# Fitting a nanobody to triosephosphate isomerase

An arginine near the start of the target's chain offers a binder both a positive tip and a long hydrocarbon stem. It belongs to a bacterial triosephosphate isomerase, an enzyme of glycolysis. Nothing here is measured: structures and outcomes alike come from a structure prediction model.

Target: MSRRPLIAGNWKMNGLLADAIALAEGVAAKRKSQPDLACDMLVCPPFPLLGAVAAALAGSGVALGAQDCHAKVSGAHTGDTSPALLKDVGCSAVILGHSERRTDHAETDAQVKAKAAAAHAAGLLAIVCIGETLAQRDAGQTIDINKSQLKGSLPEGANADNTVIAYEPVWAIGTGRVATPEQAQEVHAAIRAELVKLIGESEAGKMRILYGGSMKPENAAQLIALPDVDGGLIGGAALKVEDFWAIARNCA

Starting nanobody: AVQLQASGGGFVQPGGSLRLSCAASGFTSSNYLSNWFRQAPGKEREFVSEINNVLGATYYADSVKGRFTISRDNSKNTVYLQMNSLRAEDTATYYCAKIIYGKSKRKQITYWGQGTQVTVSS

This is the structural model for those sequences.
Amino acid sequence: MSRRPLIAGNWKMNGLLADAIALAEGVAAKRKSQPDLACDMLVCPPFPLLGAVAAALAGSGVALGAQDCHAKVSGAHTGDTSPALLKDVGCSAVILGHSERRTDHAETDAQVKAKAAAAHAAGLLAIVCIGETLAQRDAGQTIDINKSQLKGSLPEGANADNTVIAYEPVWAIGTGRVATPEQAQEVHAAIRAELVKLIGESEAGKMRILYGGSMKPENAAQLIALPDVDGGLIGGAALKVEDFWAIARNCA
Amino acid sequence: AVQLQASGGGFVQPGGSLRLSCAASGFTSSNYLSNWFRQAPGKEREFVSEINNVLGATYYADSVKGRFTISRDNSKNTVYLQMNSLRAEDTATYYCAKIIYGKSKRKQITYWGQGTQVTVSS
């Protein structure tokens, strides 16, 4: 089964307005320079930057996404952003259940599941993040944790058209420590096997599973060549046009 | 069997508009790109526009940007090309294509529709 890779740039809490526009314009220019690029490119800036980045990306072939959404359509949720608003300002995707939100904001599987369902209802691609901590990995719990988080976070109706899974080995995020290709493939394969149980063989075979650890220009080709790695959820390297582009070019 | 049916071509005066359609059937994957290409007599086939079926991101050749709009209706498995402010140089046979590919270009499969003629003349 052939899957089109996705290179998704999570800017996290980085960038001021001028920087964001320059980064988005630079990425757009690179994408335009190679019409036959063999992957999807997505950038996910902070909420206040969505409008400006949308304008910079328009017509470039680079998609826009958000870093979170609320599970409700509207209402008394001061400070939150609805999936409908994200769609309205130009987003086609949203990152949900990122490890930093699970850790720093105590987001649960149930909350992530509700957000993913709301994203689907608004016509957004849900990038559902799962992953074990170092302590859980050291305790031999890696596969069990990822299966549990996947089952708990994936809403009914999830399929390859509305959902992407991102595996985040939390111990490798932002640390410079890199999972071996064998470690990454082992967990990605286990995630796909669990998807077969949850959504059936056909949809599980089409669903993209992104590596969310430290993907860099130097290791991207090796990681993306793995059978069950279908791109990356990129952090630090997404903040520099040349690094993000170098990663995307490695899908060819 | 995979089939692409392009339609909507015709004869139009400069400054006019046309809307092309490309209906698809027989596809088992939604993870593909939809493209429009064109070929004028005696010239090479050239890229016009692209839309990502899943993410909706659009891409345009410089020669048509601002005048042409690609869109999709996934419920009908149909892609559209709205062509406004048409010029004589837009005269060509227009082809729709769908590109399904894996991690390398060697796994890229392109399906072509039959062409539809667009003629822009006074």

Numbering runs sequentially along each chain, with no antibody scheme. Of the nanobody's binding loops, CDR1 and CDR3 meet that arginine, target Arg4, while CDR2 lies along target Ser60 to Ala63. Each candidate makes one or two swaps in the current lead, the best design so far, and is compared with it.

## 1. E50R+A57F

In CDR2, Glu50 forms a salt bridge with target Arg31, and Ala57 rests on target Gly61 and Ala63. What happens with arginine and phenylalanine there?

Result: The candidate underperforms badly in silico, with no reliable pose. Charge repulsion, crowding by the ring or both could be responsible.

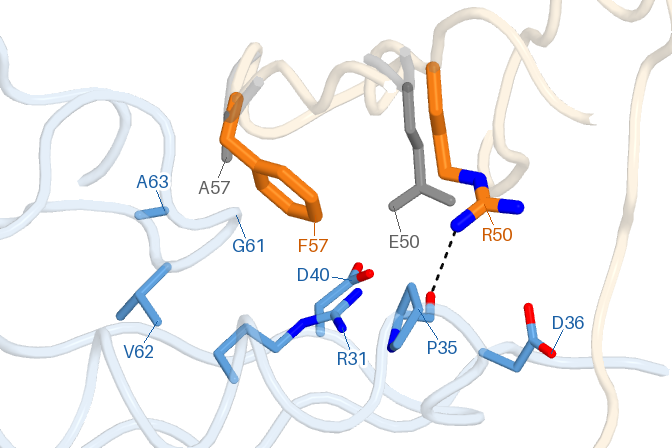
E50R+A57F near target Arg31, Gly61 and Ala63, with old side chains gray, new ones orange and target residues blue. Here and below, any dashes link polar atoms that lie close in one sampled model; the text counts only contacts that most of the models share.

## 2. S30K+L55W

CDR1's Ser30 hydrogen-bonds to target Asp161. CDR2's Leu55 sits against target Asp40 and Ala63, its backbone bonding to target Ser92. How do lysine and tryptophan compare?

Result: The modelled interface deteriorates sharply, and the nanobody's placement becomes uncertain. Either larger side chain may lack room.

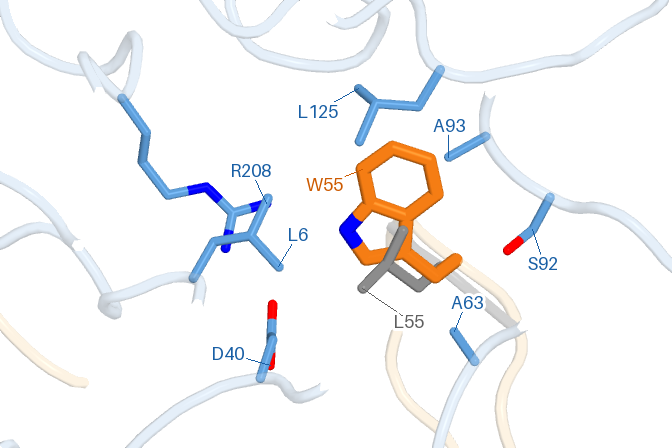
L55W overlaid on the earlier pose, beside target Asp40, Ala63 and Ser92.

## 3. V54I

Val54 in CDR2 touches target Leu125. What does isoleucine's extra carbon do?

Result: This candidate outperforms the start in silico and becomes the current lead. Ile54 keeps that contact and reaches target Asp161, probably filling the space more fully. Elsewhere, binder Lys103 gains a salt bridge to target Asp230.

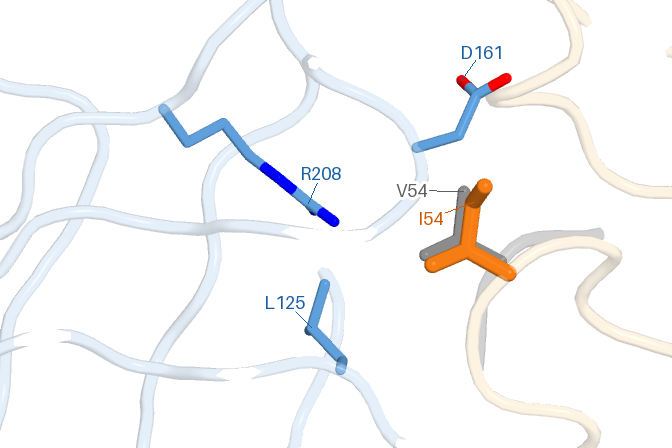
V54I with target Leu125, Asp161 and Arg208.

## 4. T58Y

CDR2's Thr58 pairs backbone to backbone with target Ser60 and Gly61. Does a tyrosine side chain change anything?

Result: The modelled interface improves, and T58Y joins V54I in the current lead. Tyr58 preserves the pairing and leans on target Ala58 and Gly59, added packing that likely explains the gain. Binder Ala57 picks up target Val62, although binder Tyr59 loses its hydrogen bond to target Lys32.

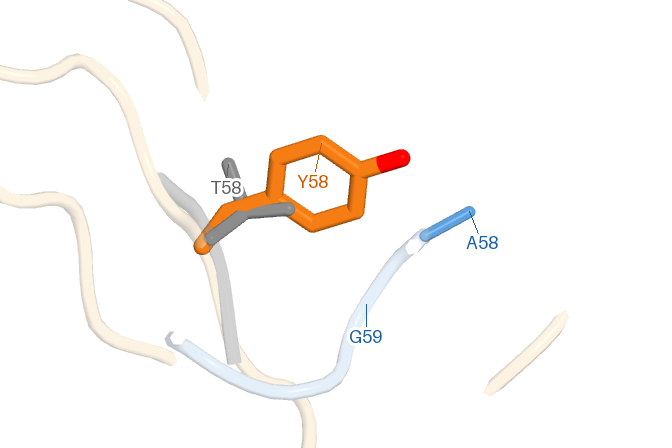
T58Y beside target Ala58 and Gly59.

## 5. A57L+K105I

Binder Ala57 now nestles against target Gly61, Val62 and Ala63, while CDR3's Lys105 grazes target Ala38 and Ala252. What if both become branched and hydrophobic?

Result: The pair underperforms heavily in silico and finds no dependable pose. Leucine may overfill alanine's space, but K105I could also contribute.

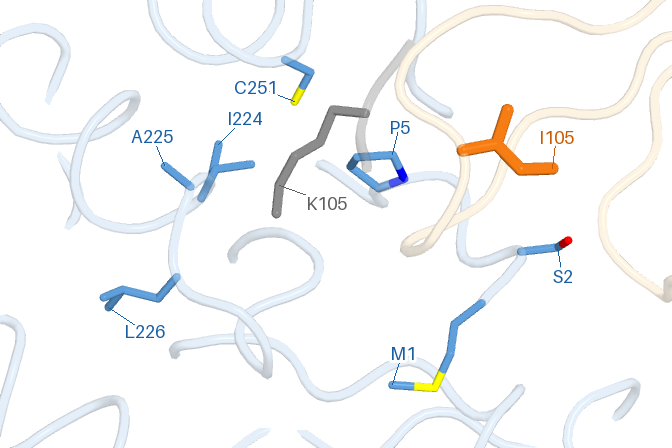
K105I overlaid on the earlier pose, with target Met1, Pro5 and Cys251.

## 6. L33Y

Leu33 in CDR1 lies against target Arg4. How does tyrosine fare there?

Result: The modelled interface deteriorates. Tyr33 adds hydrogen bonds to target Arg4 and Asp40, but binder Tyr101 loses touch with target Ala38. The ring may disturb neighboring packing.

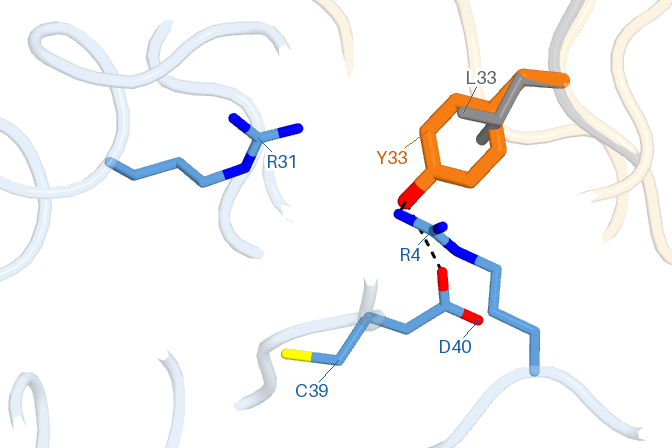
L33Y with target Arg4, Arg31 and Asp40.

## 7. L55H

Binder Leu55 contacts target Asp40 and Ala63. What follows from histidine in its place?

Result: In silico, the candidate falls far behind the current lead, and no trustworthy pose emerges. A flat, polar ring probably suits this partly hydrophobic patch less than leucine does.

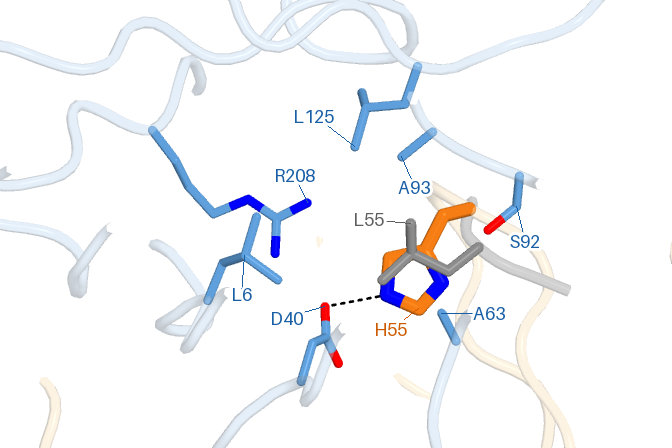
L55H among target Leu6, Asp40, Ala63 and Leu125.

## 8. N31Q

CDR1's Asn31 only brushes target Arg4, Asp40 and Arg208. What does a longer amide do?

Result: The modelled interface holds about level, and the swap is not kept. Gln31 bonds to the backbones of target Arg4 and Lys206 and rests on target Arg208, while binder Lys105 meets target Ala252. These added contacts do not explain the flat outcome.

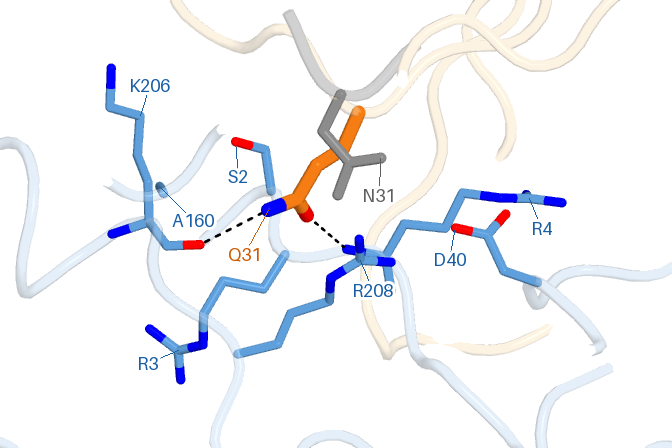
N31Q near target Arg4, Lys206 and Arg208.

## 9. L33F

Binder Leu33 presents a hydrocarbon surface to target Arg4. How does phenylalanine compare?

Result: It underperforms by a wide margin in silico. Phe33 still touches the arginine, so contacts alone cannot explain the drop. A rigid ring may fit poorly, with tyrosine's hydrogen bonds having partly offset that cost.

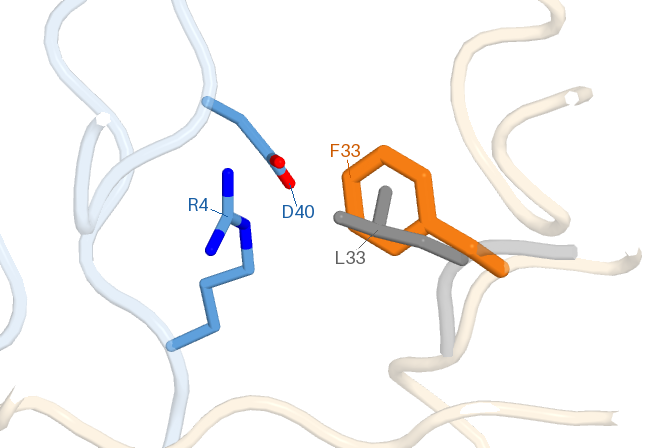
L33F beside target Arg4 and Asp40.

## 10. N52Q+Y58T

CDR2's Asn52 hydrogen-bonds to target Asp40, and binder Tyr58 covers target Ala58 and Gly59. What comes of lengthening the first and reverting the second?

Result: The modelled interface deteriorates. Gln52 bonds to target Gly61's backbone instead, while Thr58 lacks the ring's packing and the bond to target Ser60. Contacts with target Lys206 and Val62 also lapse. Either swap could be at fault.

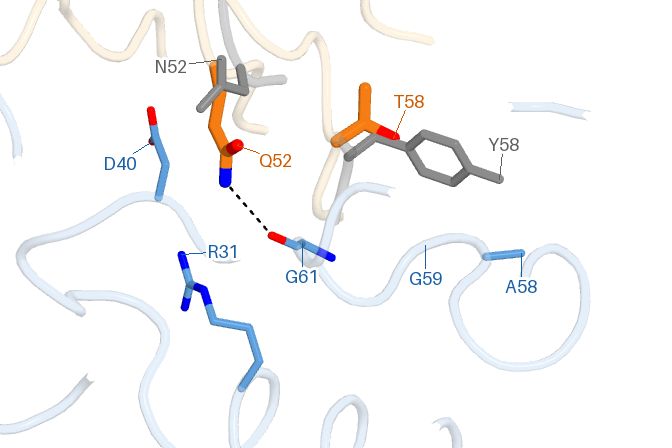
N52Q+Y58T with target Asp40, Ala58, Gly59 and Gly61.

## 11. L33E+Y101Q

Binder Leu33 and CDR3's Tyr101 both press on target Arg4, and the tyrosine also meets target Ala38. What if glutamate and glutamine take over?

Result: The candidate roughly ties in silico, so the current lead stays. Glu33 forms a salt bridge with target Arg4 but sits near the negative target Asp40. Gln101 bonds to the arginine and target Ala38's backbone. Attraction and repulsion may cancel.

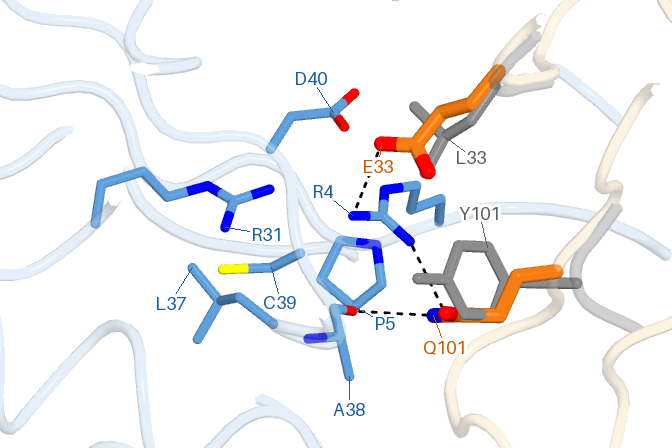
L33E+Y101Q around target Arg4, Ala38 and Asp40.

## 12. L33G+R106Y

Binder Leu33 touches target Arg4, whereas CDR3's Arg106 has no consistent partner. What do glycine and tyrosine bring?

Result: Together they underperform in silico. Neither new residue holds a steady contact, and the binder loses its salt bridge to target Arg31 and contacts with target Lys206 and Val62. Removing leucine may loosen its surroundings, though R106Y is not tested separately.

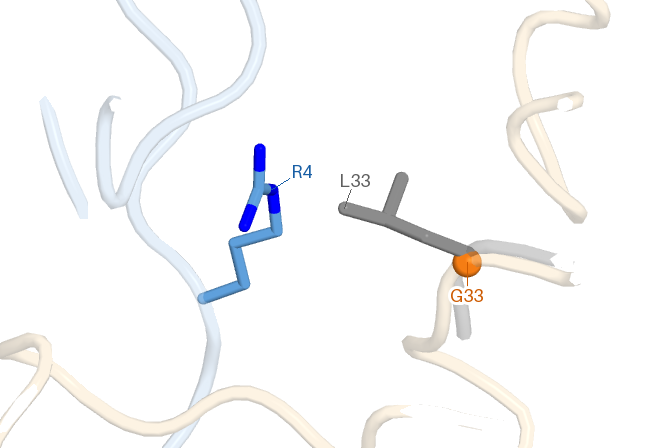
L33G next to target Arg4.

## 13. A57P+Y58T

Binder Ala57 and Tyr58 follow the target from Ala58 to Ala63, with Tyr58 supplying backbone hydrogen bonds. How does this stretch respond to proline and threonine?

Result: The modelled interface deteriorates severely. Pro57 still meets target Gly61 and Ala63, but Thr58 hardly engages. Since threonine pairs with the target in the starting design, proline plausibly distorts the backbone.

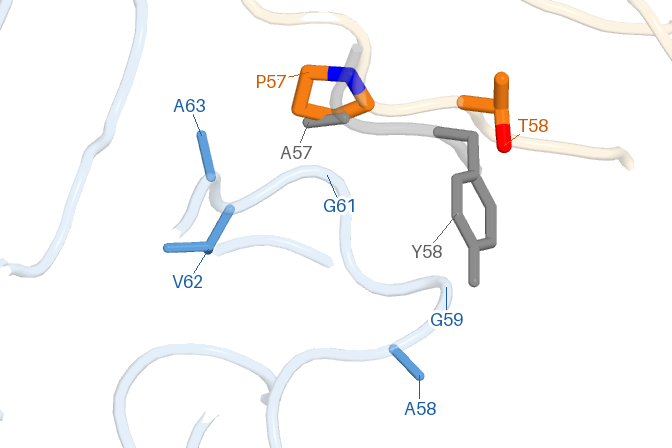
A57P+Y58T along target Ala58, Gly59, Gly61 and Ala63.

## 14. L33K

Binder Leu33 is an uncharged neighbor of target Arg4. What does lysine do there?

Result: The swap underperforms in silico. Lys33 keeps the contact but brings positive charge near target Arg4 and Arg31, so repulsion is the likely cost.

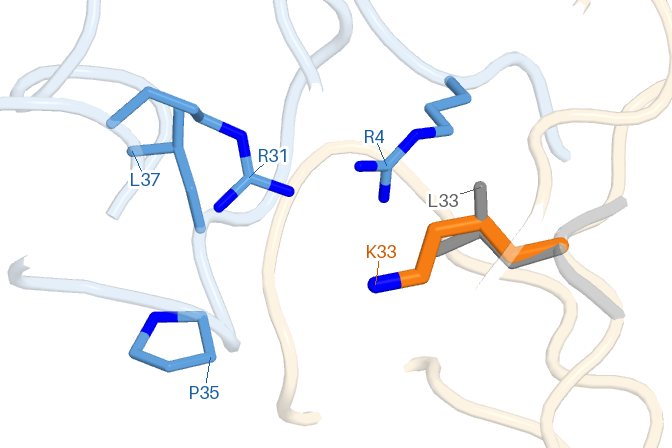
L33K with target Arg4 and Arg31.

## 15. N31Q+G102D

Binder Asn31 skims target Arg4, Asp40 and Arg208, and CDR3's Gly102 lightly touches target Ser2 and Arg3. What happens when glutamine and aspartate arrive together?

Result: The modelled interface improves greatly, and both swaps enter the current lead. Gln31 repeats its contacts from candidate 8, while Asp102 merely grazes target Met1. Binder Tyr101 gains target Pro5 and a hydrogen bond to target Cys251's backbone, and binder Lys103 gains target Pro227. Because N31Q alone changes little, G102D appears to matter, alone or in partnership, perhaps by reshaping CDR3.

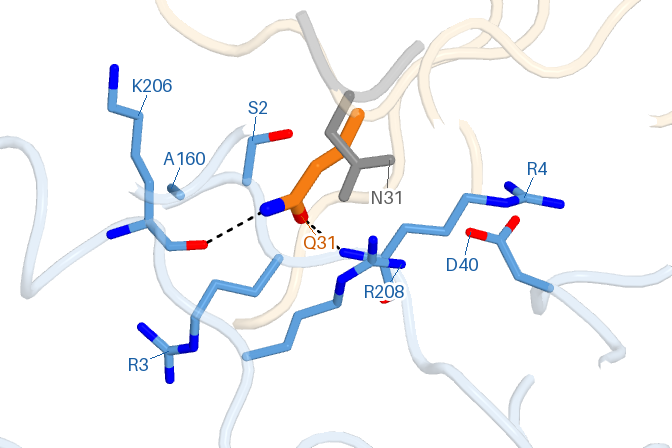
N31Q amid target Arg4, Lys206 and Arg208.

## 16. Q108Y

CDR3's Gln108 hydrogen-bonds to target Arg4 and Asp36's backbone, and touches target Ala38. How does tyrosine handle that role?

Result: It underperforms steeply in silico. Tyr108 engages target Arg4 and Ala38 but drops the Asp36 bond. Binder Tyr101 loses target Ala38 and Cys251, and binder Lys103 its packing against target Met1, suggesting that the ring displaces its neighbors.

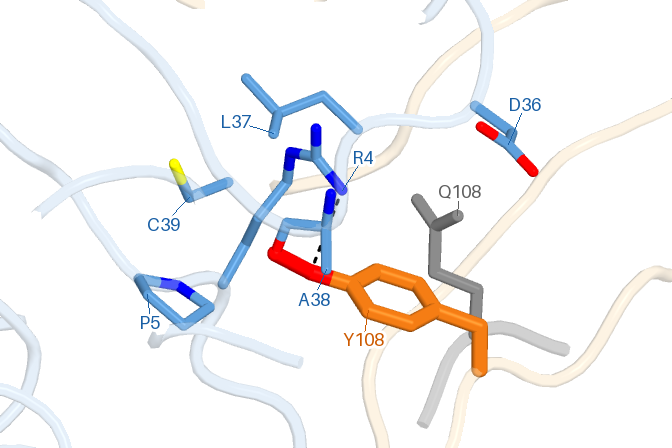
Q108Y beside target Arg4, Asp36 and Ala38.

## 17. Y58L+Q108N

Binder Tyr58 rests on target Gly59, and binder Gln108 engages target Arg4, Asp36 and Ala38. What about the smaller leucine and asparagine?

Result: Performance in silico is about unchanged, and neither swap is kept. Leu58 retains backbone pairing without the ring's packing, and Asn108 keeps glutamine's partners while adding target Leu37's backbone. New contacts from binder Tyr59 and Tyr60 may offset losses that include binder Thr28's bond to target Lys206.

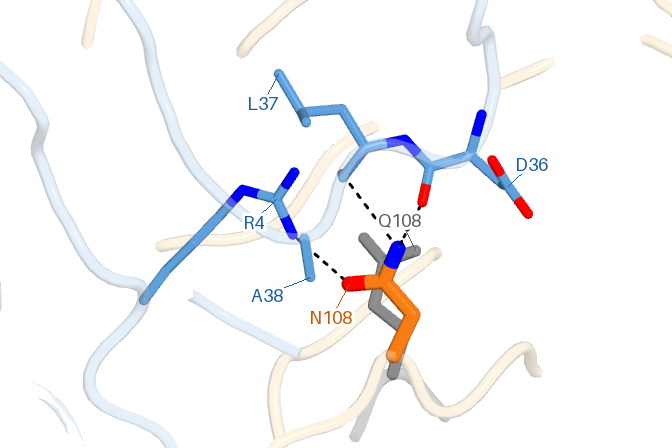
Q108N with target Arg4, Asp36, Leu37 and Ala38.

## What this target wants

The best design is candidate 15, carrying N31Q+V54I+T58Y+G102D. It far outperforms the start in silico, with a confidently predicted interface.

Final nanobody: AVQLQASGGGFVQPGGSLRLSCAASGFTSSQYLSNWFRQAPGKEREFVSEINNILGAYYYADSVKGRFTISRDNSKNTVYLQMNSLRAEDTATYYCAKIIYDKSKRKQITYWGQGTQVTVSS

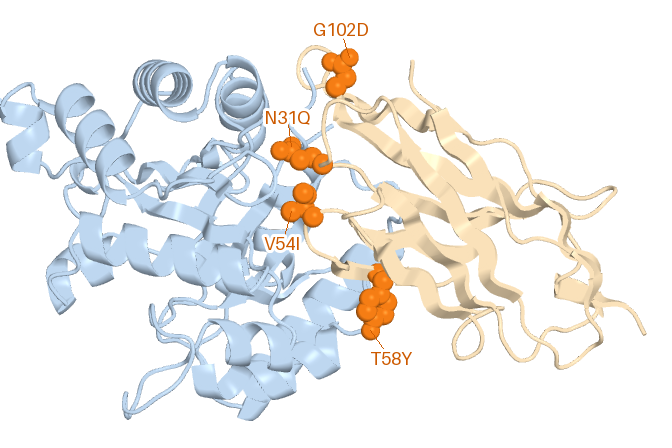
The final complex, with the target pale blue, the binder pale orange and changed side chains as orange spheres.

In CDR2, the predictions favor Glu50 opposite target Arg31, Asn52 at target Asp40, and aliphatic Ile54 and Leu55 against target Leu125. A small Ala57 and an aromatic Tyr58 suit the stretch that pairs with the target's Ser60 and Gly61 backbone. Rings at binder position 55 and bulk or proline at 57 look unfavorable, though most of that evidence comes from double swaps.

Around target Arg4, the predictions favor binder Leu33, Tyr101 and an amide at 108. Rings and lysine at 33 are best avoided, as is tyrosine at 108 and probably glycine at 33. Glutamate at 33 is tolerated alongside Gln101.

Finally, binder Lys103 ties CDR3 to target Asp230 and the nearby backbone, and the predictions favor pairing binder Gln31 with Asp102. That aspartate hardly touches the target, so a swap here is best judged by what happens to the whole loop's predicted contacts.